The target was a bacteriophage regulatory protein.

Target sequence: MSREDPQLRIRLPIELKEKIEVAAKGNGRSMNAEIVQRLEGSFVGEIPADKQISAKEAVAIIQKAKEEVSRIIFKRTFAEISKKIKLGHSSFSVELDDLDLEGLNEDDYLSVFQPTFNRLKELGYHVPMDTWDISGFIIHIPD

Starting minibinder sequence: SIEKLLKDPGFQSVMMFLKAFMDAVEAAENSGGKEKEYQTELAPLALDRAIEALERFVKKQSQ

Modelled complex:
């Protein structure tokens, strides 16, 4: 936090404060930095209709949007896993159509999926790559 | 026009998923045990992805 930034005092429920503390430690940053990052992430894609965005500003916004999309894919994937394994399923889809990933360039496709695919591999899940595209993918739990 | 269709990434996804579906059906018919179970589960999922890809492609063509 810069000393030139304005300050805001807020009250947080204790459970929320503890969750933010755990997340901040996991990300190697202060509570303030963690809160600011999450608030900035929540505003990704909220651009006033009449604002004339420069190309340089657009590049910065695009980068933050990709980080947020990557986080969404990761959270949705493991939420779906949790849901499906409780129902006894060993193969199922993760659906991503609502994210409109078709607009990303080829270099960005893998980068937004990479954290999720890396973690799935680390945990022993299989993703059949011939059934994967920007709209989603299939997860198989071997044996 | 046909050349443009064959290079369309949306159309390529439809074809890839249809092939994946047909391959999974064939593999399930020619396998047993755990492999048959996996391929039997995979086939309808691949087909669903092919259908969804086709729907997206058709919508894109009408715009």
């Amino acid at each position: 936090m810069s000393r030139e930034d304005p300050q805001l005092r807020i009250r947080l429920p204790i459970e929320l404060k503890e969750k933010i503390e755990v997340a901040a430690k996991g990300n190697g940053r202060s509570m303030n930095a963690e809160i600011v990052q999450r608030l900035e992430g929540s505003f990704v894609g909220e651009i006033p209709a009449d604002k004339q965005i420069s190309a340089k500003e657009a590049v910065a916004i695009i980068q933050k949007a990709k980080e947020e999309v990557s986080r969404i894919i990761f959270k949705r994937t493991f939420a779906e896993i949790s849901k499906k394994i409780k129902l006894g399923h060993s193969s199922f889809s993760v659906e991503l159509d609502d994210l409109d990933l078709e607009g990303l360039n080829e270099d960005d496709y893998l980068s937004v999926f990479q954290p999720t695919f890396n973690r799935l591999k680390e945990l022993g899940y299989h993703v059949p790559m011939d059934t994967w595209d920007i709209s989603g993918f299939i997860i198989h739990i071997p044996d | 026009s046909i050349e443009k269709l064959l290079k369309d990434p949306g159309f390529q996804s439809v074809m890839m998923f249809l092939k994946a579906f047909m391959d999974a059906v064939e593999a399930a018919e020619n396998s047993g045990g755990k492999e048959k179970e996996y391929q039997t589960e995979l086939a309808p999922l691949a087909l669903d992805r092919a259908i969804e890809a086709l729907e997206r492609f058709v919508k894109k063509q009408s715009q």

All structures and effects on binding described here were predicted by computation, and none was measured in the laboratory.

The first design examined Phe17Tyr+Arg49Leu, with the starting binder as its parent. Phe17, on the binder's second helix, had rested against target residues Asp130, Thr131, Trp132 and Asp133. Arg49, on the third helix, had formed salt bridges with target Glu95 and Asp133 and hydrogen bonds to the target backbone at Thr131, Ser135 and Gly136. Predicted binding was greatly diminished by the pair, and the variant could not be placed reliably on the target. Leucine cannot make arginine's polar bonds, which is a likely cause, although the added hydroxyl at position 17 may also have mattered.

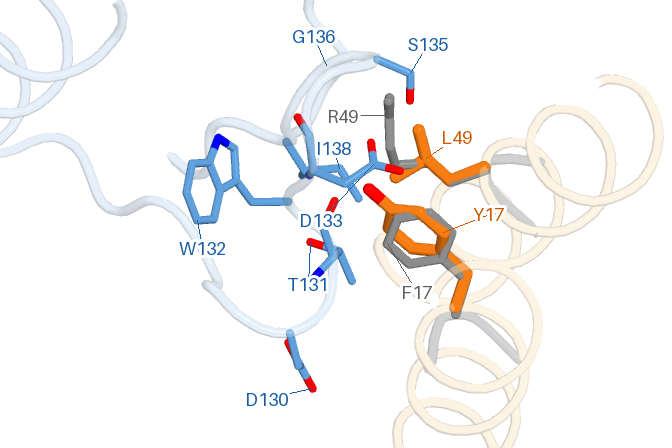
Arg49Leu and Phe17Tyr laid onto the parent's pose near target Asp130 to Asp133, Ser135 and Ile138, with old side chains gray, new ones orange and target residues blue. These views use one predicted model apiece and draw its polar contacts as dashes; the discussion ignores those that don't recur across predictions.

Leu45Phe+Lys60Phe changed a leucine that had sat against target Ser91, Phe92 and Ile138, and a lysine that had paired with target Glu102. Next to the parent, this design was predicted to bind far worse. No dependable complex emerged. The ring may have been too bulky for the leucine's place on the target's strands, but the same design also removed a salt bridge.

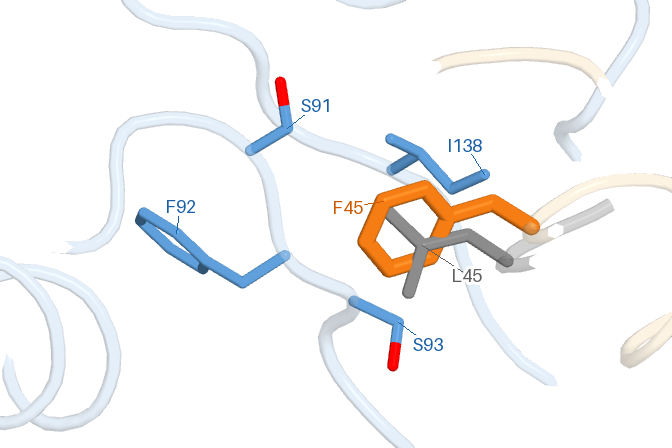
Leu45Phe beside target Ser91, Phe92, Ser93 and Ile138.

In Ser13Tyr+Phe17Val, the original serine had hydrogen-bonded to target Asp133, and the phenylalanine had covered the target loop from Asp130 to Asp133. Modelled affinity sank far below the parent's, and the binder's position became uncertain. Valine probably covered too little of the loop, while tyrosine may not have fitted where a small serine had been.

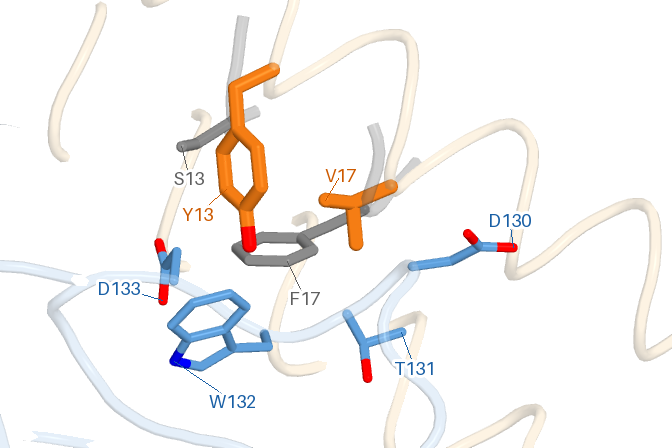
Phe17Val and Ser13Tyr with target Asp130, Thr131, Trp132 and Asp133.

Leu45Trp+Arg49Ile replaced two residues that had both touched target Ile138, with the arginine also bonding to the nearby loop. This design was expected to bind much less tightly than the parent, and it had no trustworthy bound arrangement. Extra hydrophobic bulk apparently could not stand in for a set of directional polar bonds.

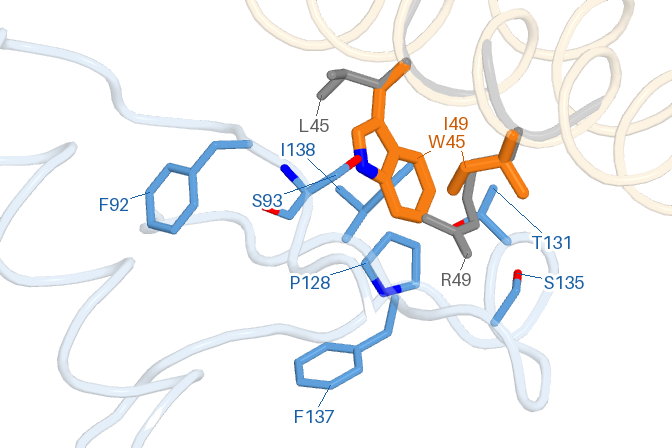
Arg49Ile and Leu45Trp laid onto the parent's pose near target Phe92, Ser93, Thr131, Ser135 and Ile138.

Phe17Lys+Tyr38Leu exchanged two aromatic residues, the first lying on the target loop around Trp132 and the second on target His140. Computed binding strength was far lower than for the parent, with no clear placement on the target. A lysine might seem suited to a loop bearing two aspartates, but its charge apparently did not make up for removing the two rings.

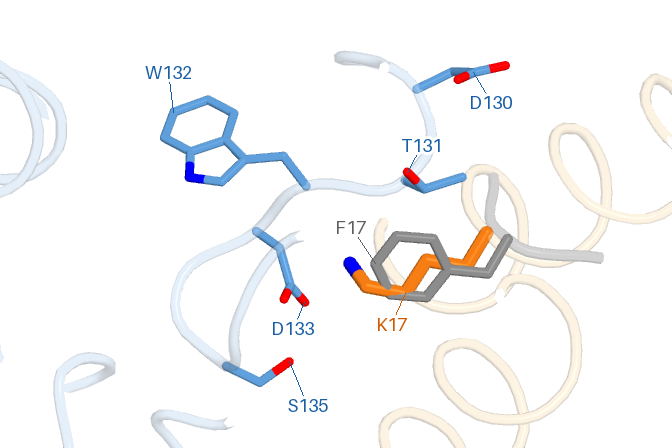
Phe17Lys laid onto the parent's pose beside target Asp130 to Asp133 and Ser135.

The next design examined Met16Asp+Glu52Lys. Met16 had leaned on target Asp130, and Glu52 had sat close to the like charge of target Glu95. Predicted binding was enhanced, and this design became the parent. Lys52 formed a salt bridge with target Glu95, whereas Asp16 only grazed target Asp130. Turning repulsion into attraction probably explained the gain, even though the binder's Asp48 now lay near the same glutamate, but neither mutation was tested alone.

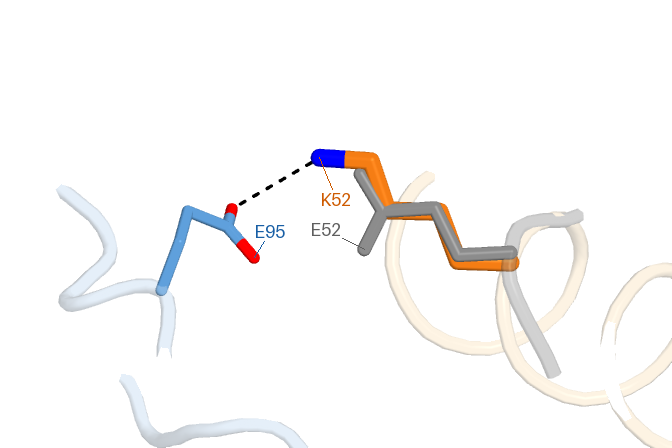
Glu52Lys beside target Glu95.

Met22Phe+Glu37Arg altered two residues that had made no consistent contact with the target. Next to the parent, the design bound better in the prediction, and both mutations were kept. Arg37 formed a salt bridge with target Asp143 as the binder's Lys34 lost its own, and Phe22 made no lasting contact. Since one bridge replaced another, the contacts did not clearly explain the gain. A more positive binder may simply have suited this acidic surface.

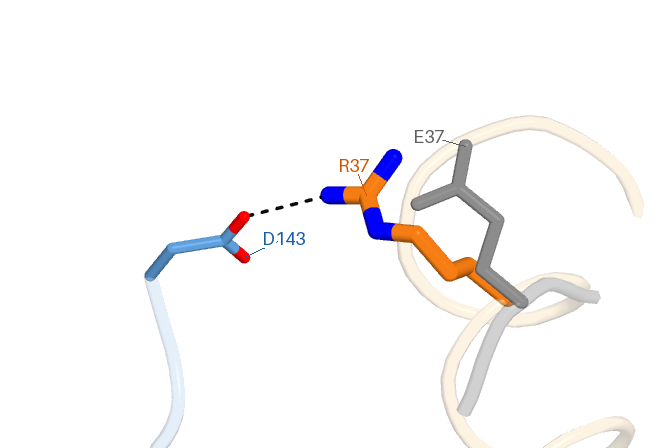
Glu37Arg beside target Asp143.

Ala50Tyr+Glu55Ile changed two positions on the third helix, neither in regular contact with the target. Predicted affinity rose above the parent's, so this design took its place. The new side chains did not engage the target either, leaving the result unexplained by contacts. An effect on the binder's own fold or the removal of a negative charge could have contributed.

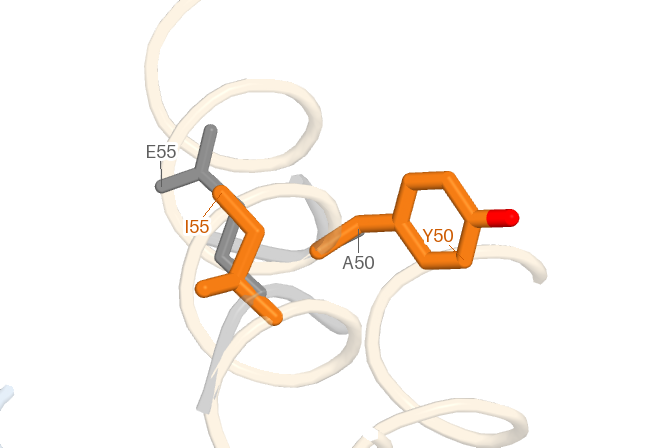
Ala50Tyr and Glu55Ile, with no target residue near enough to be drawn.

In Asp23Glu+Glu41Thr+Pro44Arg, only Glu41 had been engaged, hydrogen-bonding to target Ser90 and Ser91. The design was expected to bind far less tightly than the parent and was set aside. Thr41 merely brushed target Ser91, Glu23 scarcely reached target Met129, and Arg44 found no partner. Some packing appeared elsewhere, but the binder lost the bonds from Arg37 to target Asp143, Tyr38 to target His126 and Arg49 to the backbone of target Thr131. Shortening residue 41 was a plausible cause, since threonine has much less reach than glutamate.

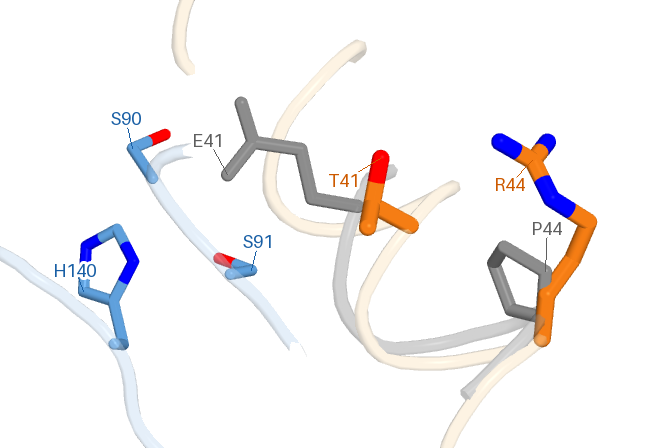
Glu41Thr and Pro44Arg with target Ser90, Ser91 and His140.

Asp16Met+Asp23Glu+Pro44Arg repeated two of those mutations and restored methionine at position 16, where aspartate had only skimmed target Asp130. Modelled binding strength was higher than for the parent, and all three mutations were carried forward. Met16 now lay against target Thr131 and Trp132, and Glu23 against target Met129, while Arg44 still had no partner. The binder's Pro9, Ser13 and Ala20 gained packing against target Glu106, Asp133 and Met129, respectively. Phe17 lost touch with target Asp130, and the bonds from Arg37 and Tyr38 were lost again.

The flexible, nonpolar methionine probably suited the target's tryptophan. However, this design differed from the preceding one both in having Met16 and in keeping Glu41, so either could explain the contrast.

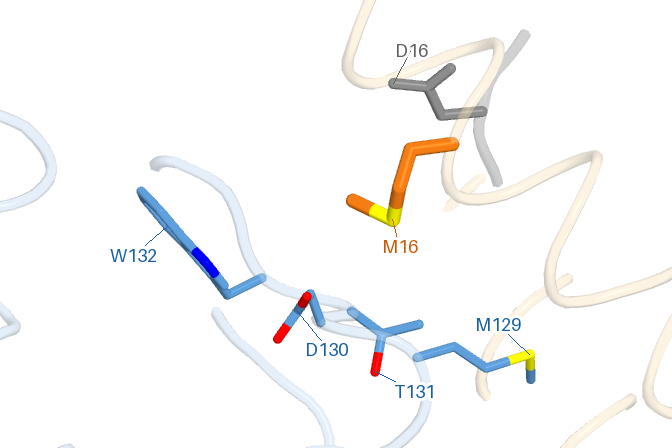
Asp16Met with target Met129, Asp130, Thr131 and Trp132.

Leu42Met+Arg49Gln was examined on this new parent. Leu42 had nestled against target Pro128, Met129 and Ile138, and Arg49 had paired with target Glu95 while hydrogen-bonding to target Ser93 and Ser135. Predicted binding was sharply diminished, and no reliable complex was obtained. Glutamine can donate hydrogen bonds but is shorter than arginine and uncharged, so it probably could not maintain that network. The methionine's share in the loss was unknown.

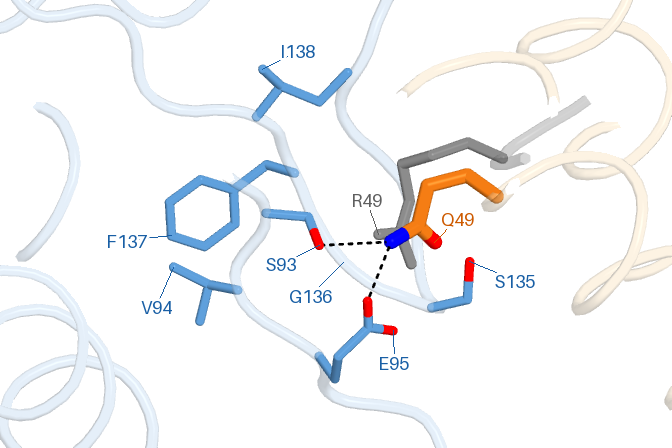
Arg49Gln with target Ser93, Glu95, Ser135, Gly136 and Ile138.

Tyr38Arg+Leu45Pro replaced the tyrosine on target His140 and the leucine on target Ser91, Phe92 and Ile138. Next to the parent, the design was computed to bind far worse. Arg38 kept the histidine contact and added a salt bridge to target Asp143, but Pro45 no longer reached target Phe92. The binder's Met16 also shifted from target Thr131 and Trp132 to Asp130, and its Glu23 came near that aspartate's like charge. Proline probably distorted the third helix, at a cost the new salt bridge could not repay.

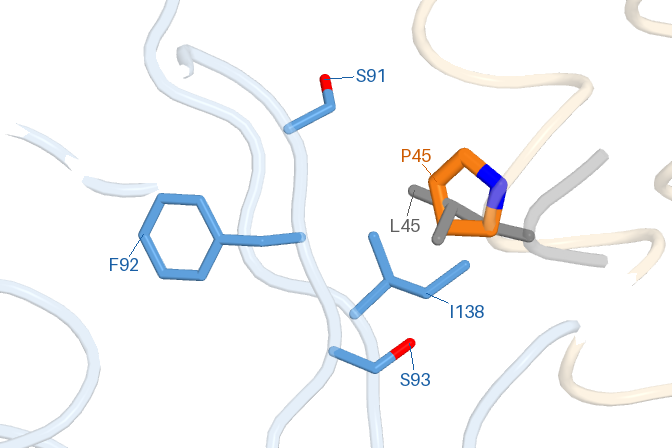
Leu45Pro beside target Ser91, Phe92, Ser93 and Ile138.

Lys34His+Leu42Ile+Arg49Lys involved a lysine that was again paired with target Asp143, the leucine on target Pro128, Met129 and Ile138, and the arginine linking target Ser93, Glu95 and Ser135. Predicted affinity fell far below the parent's. His34 hydrogen-bonded to target Asp143, and Ile42 touched target Pro128 and His140 but had left Met129 and Ile138. Lys49 kept the salt bridge to target Glu95 without the hydrogen bonds to the serines. This suggested that charge alone was insufficient at position 49, although the other mutations could also have been costly.

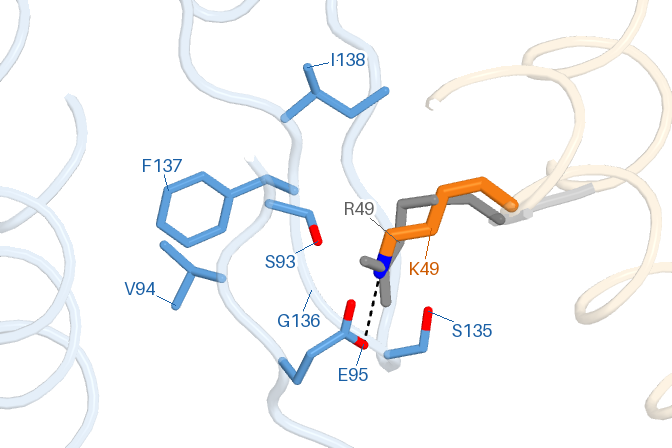
Arg49Lys with target Ser93, Glu95, Ser135, Gly136 and Ile138.

Val14Leu+Phe17Ile changed a valine with no persistent target contact and the ring lying on target Thr131, Trp132 and Asp133. The design was expected to bind much less tightly than the parent, and its bound position was unresolved. Together with the tyrosine, valine and lysine variants, this suggested that the loop favored the particular shape of a plain phenyl ring, though each variant had carried a second mutation.

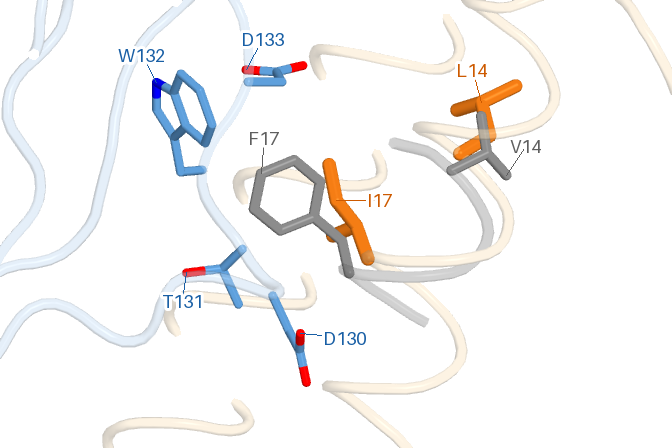
Phe17Ile and Val14Leu with target Asp130, Thr131, Trp132 and Asp133.

Leu42Val+Ala53Leu shortened the leucine on target Pro128, Met129 and Ile138 and enlarged an alanine that had just reached target Asp133. Binding strength in the prediction was far lower than for the parent, with no convincing fit to the target. Valine may have fallen short of the hydrophobic patch, or Leu53 may have crowded the target's aspartate. Since the methionine and isoleucine designs had also fared poorly, shape may have mattered as much as size at position 42.

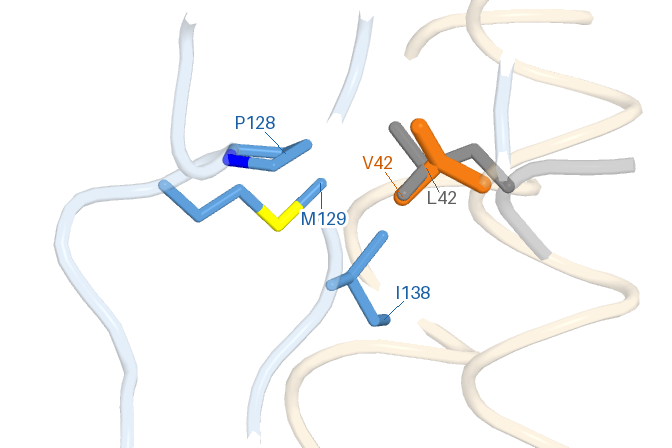
Leu42Val beside target Pro128, Met129 and Ile138.

Another design examined Ala20Trp+Leu45Phe. Ala20 had touched target Met129, and Leu45 had sat on target Ser91, Phe92 and Ile138. Predicted binding was greatly diminished, and the binder could not be positioned with any certainty. Both mutations added bulk where the surfaces already met, so crowding was a likely reason.

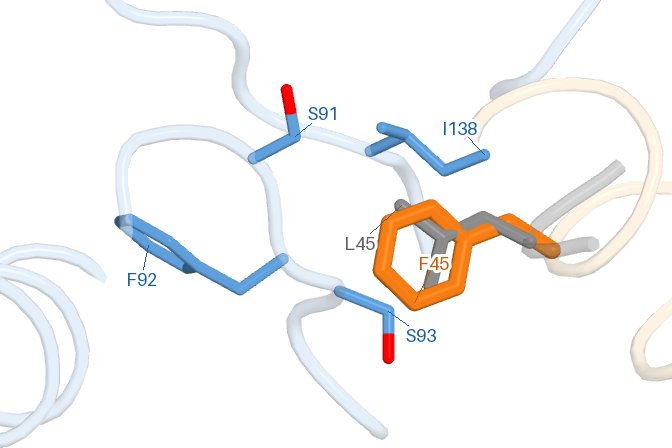
Leu45Phe with target Ser91, Phe92, Ser93 and Ile138.

The best design overall was the one produced by Asp16Met+Asp23Glu+Pro44Arg. Relative to the start it carried Met22Phe+Asp23Glu+Glu37Arg+Pro44Arg+Ala50Tyr+Glu52Lys+Glu55Ile, with position 16 back at methionine. It was predicted to bind far better than the starting binder, and its interface was modelled with confidence.

Final sequence: SIEKLLKDPGFQSVMMFLKAFFEAVEAAENSGGKEKRYQTELARLALDRYIKALIRFVKKQSQ

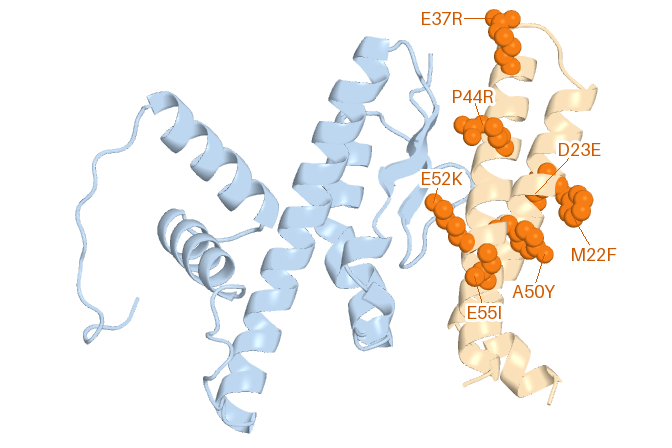
The whole final complex, with the target pale blue, the binder pale orange and the side chains that differ from the start shown as orange spheres.

The predictions favored keeping the center of the interface intact. That meant Phe17 on the target loop from Thr131 to Asp133, Leu42 on target Pro128, Met129 and Ile138, and Leu45 on target Ser91, Phe92 and Ile138. It also meant arginine at position 49, supplying both a charge for target Glu95 and hydrogen bonds for target Ser93 and Ser135. Every design that altered one of these four binder residues was predicted to bind far worse, although mutations always came in groups and individual roles remain inferences.

Around that center, the favored design placed Met16 on target Trp132, a small Ala20 on target Met129 and Tyr38 on target His140. It met the target's acids with positive side chains, pairing Lys34, Lys52, Arg56 and Lys60 with target Asp143, Glu95, Asp133 and Glu102, respectively. Predicted gains came from changes at the rim or away from the interface, and each of those designs made the binder's net charge more positive. The predictions argued against larger rings at already packed positions, proline at position 45, and even conservative replacements of the central phenylalanine, leucines and arginine.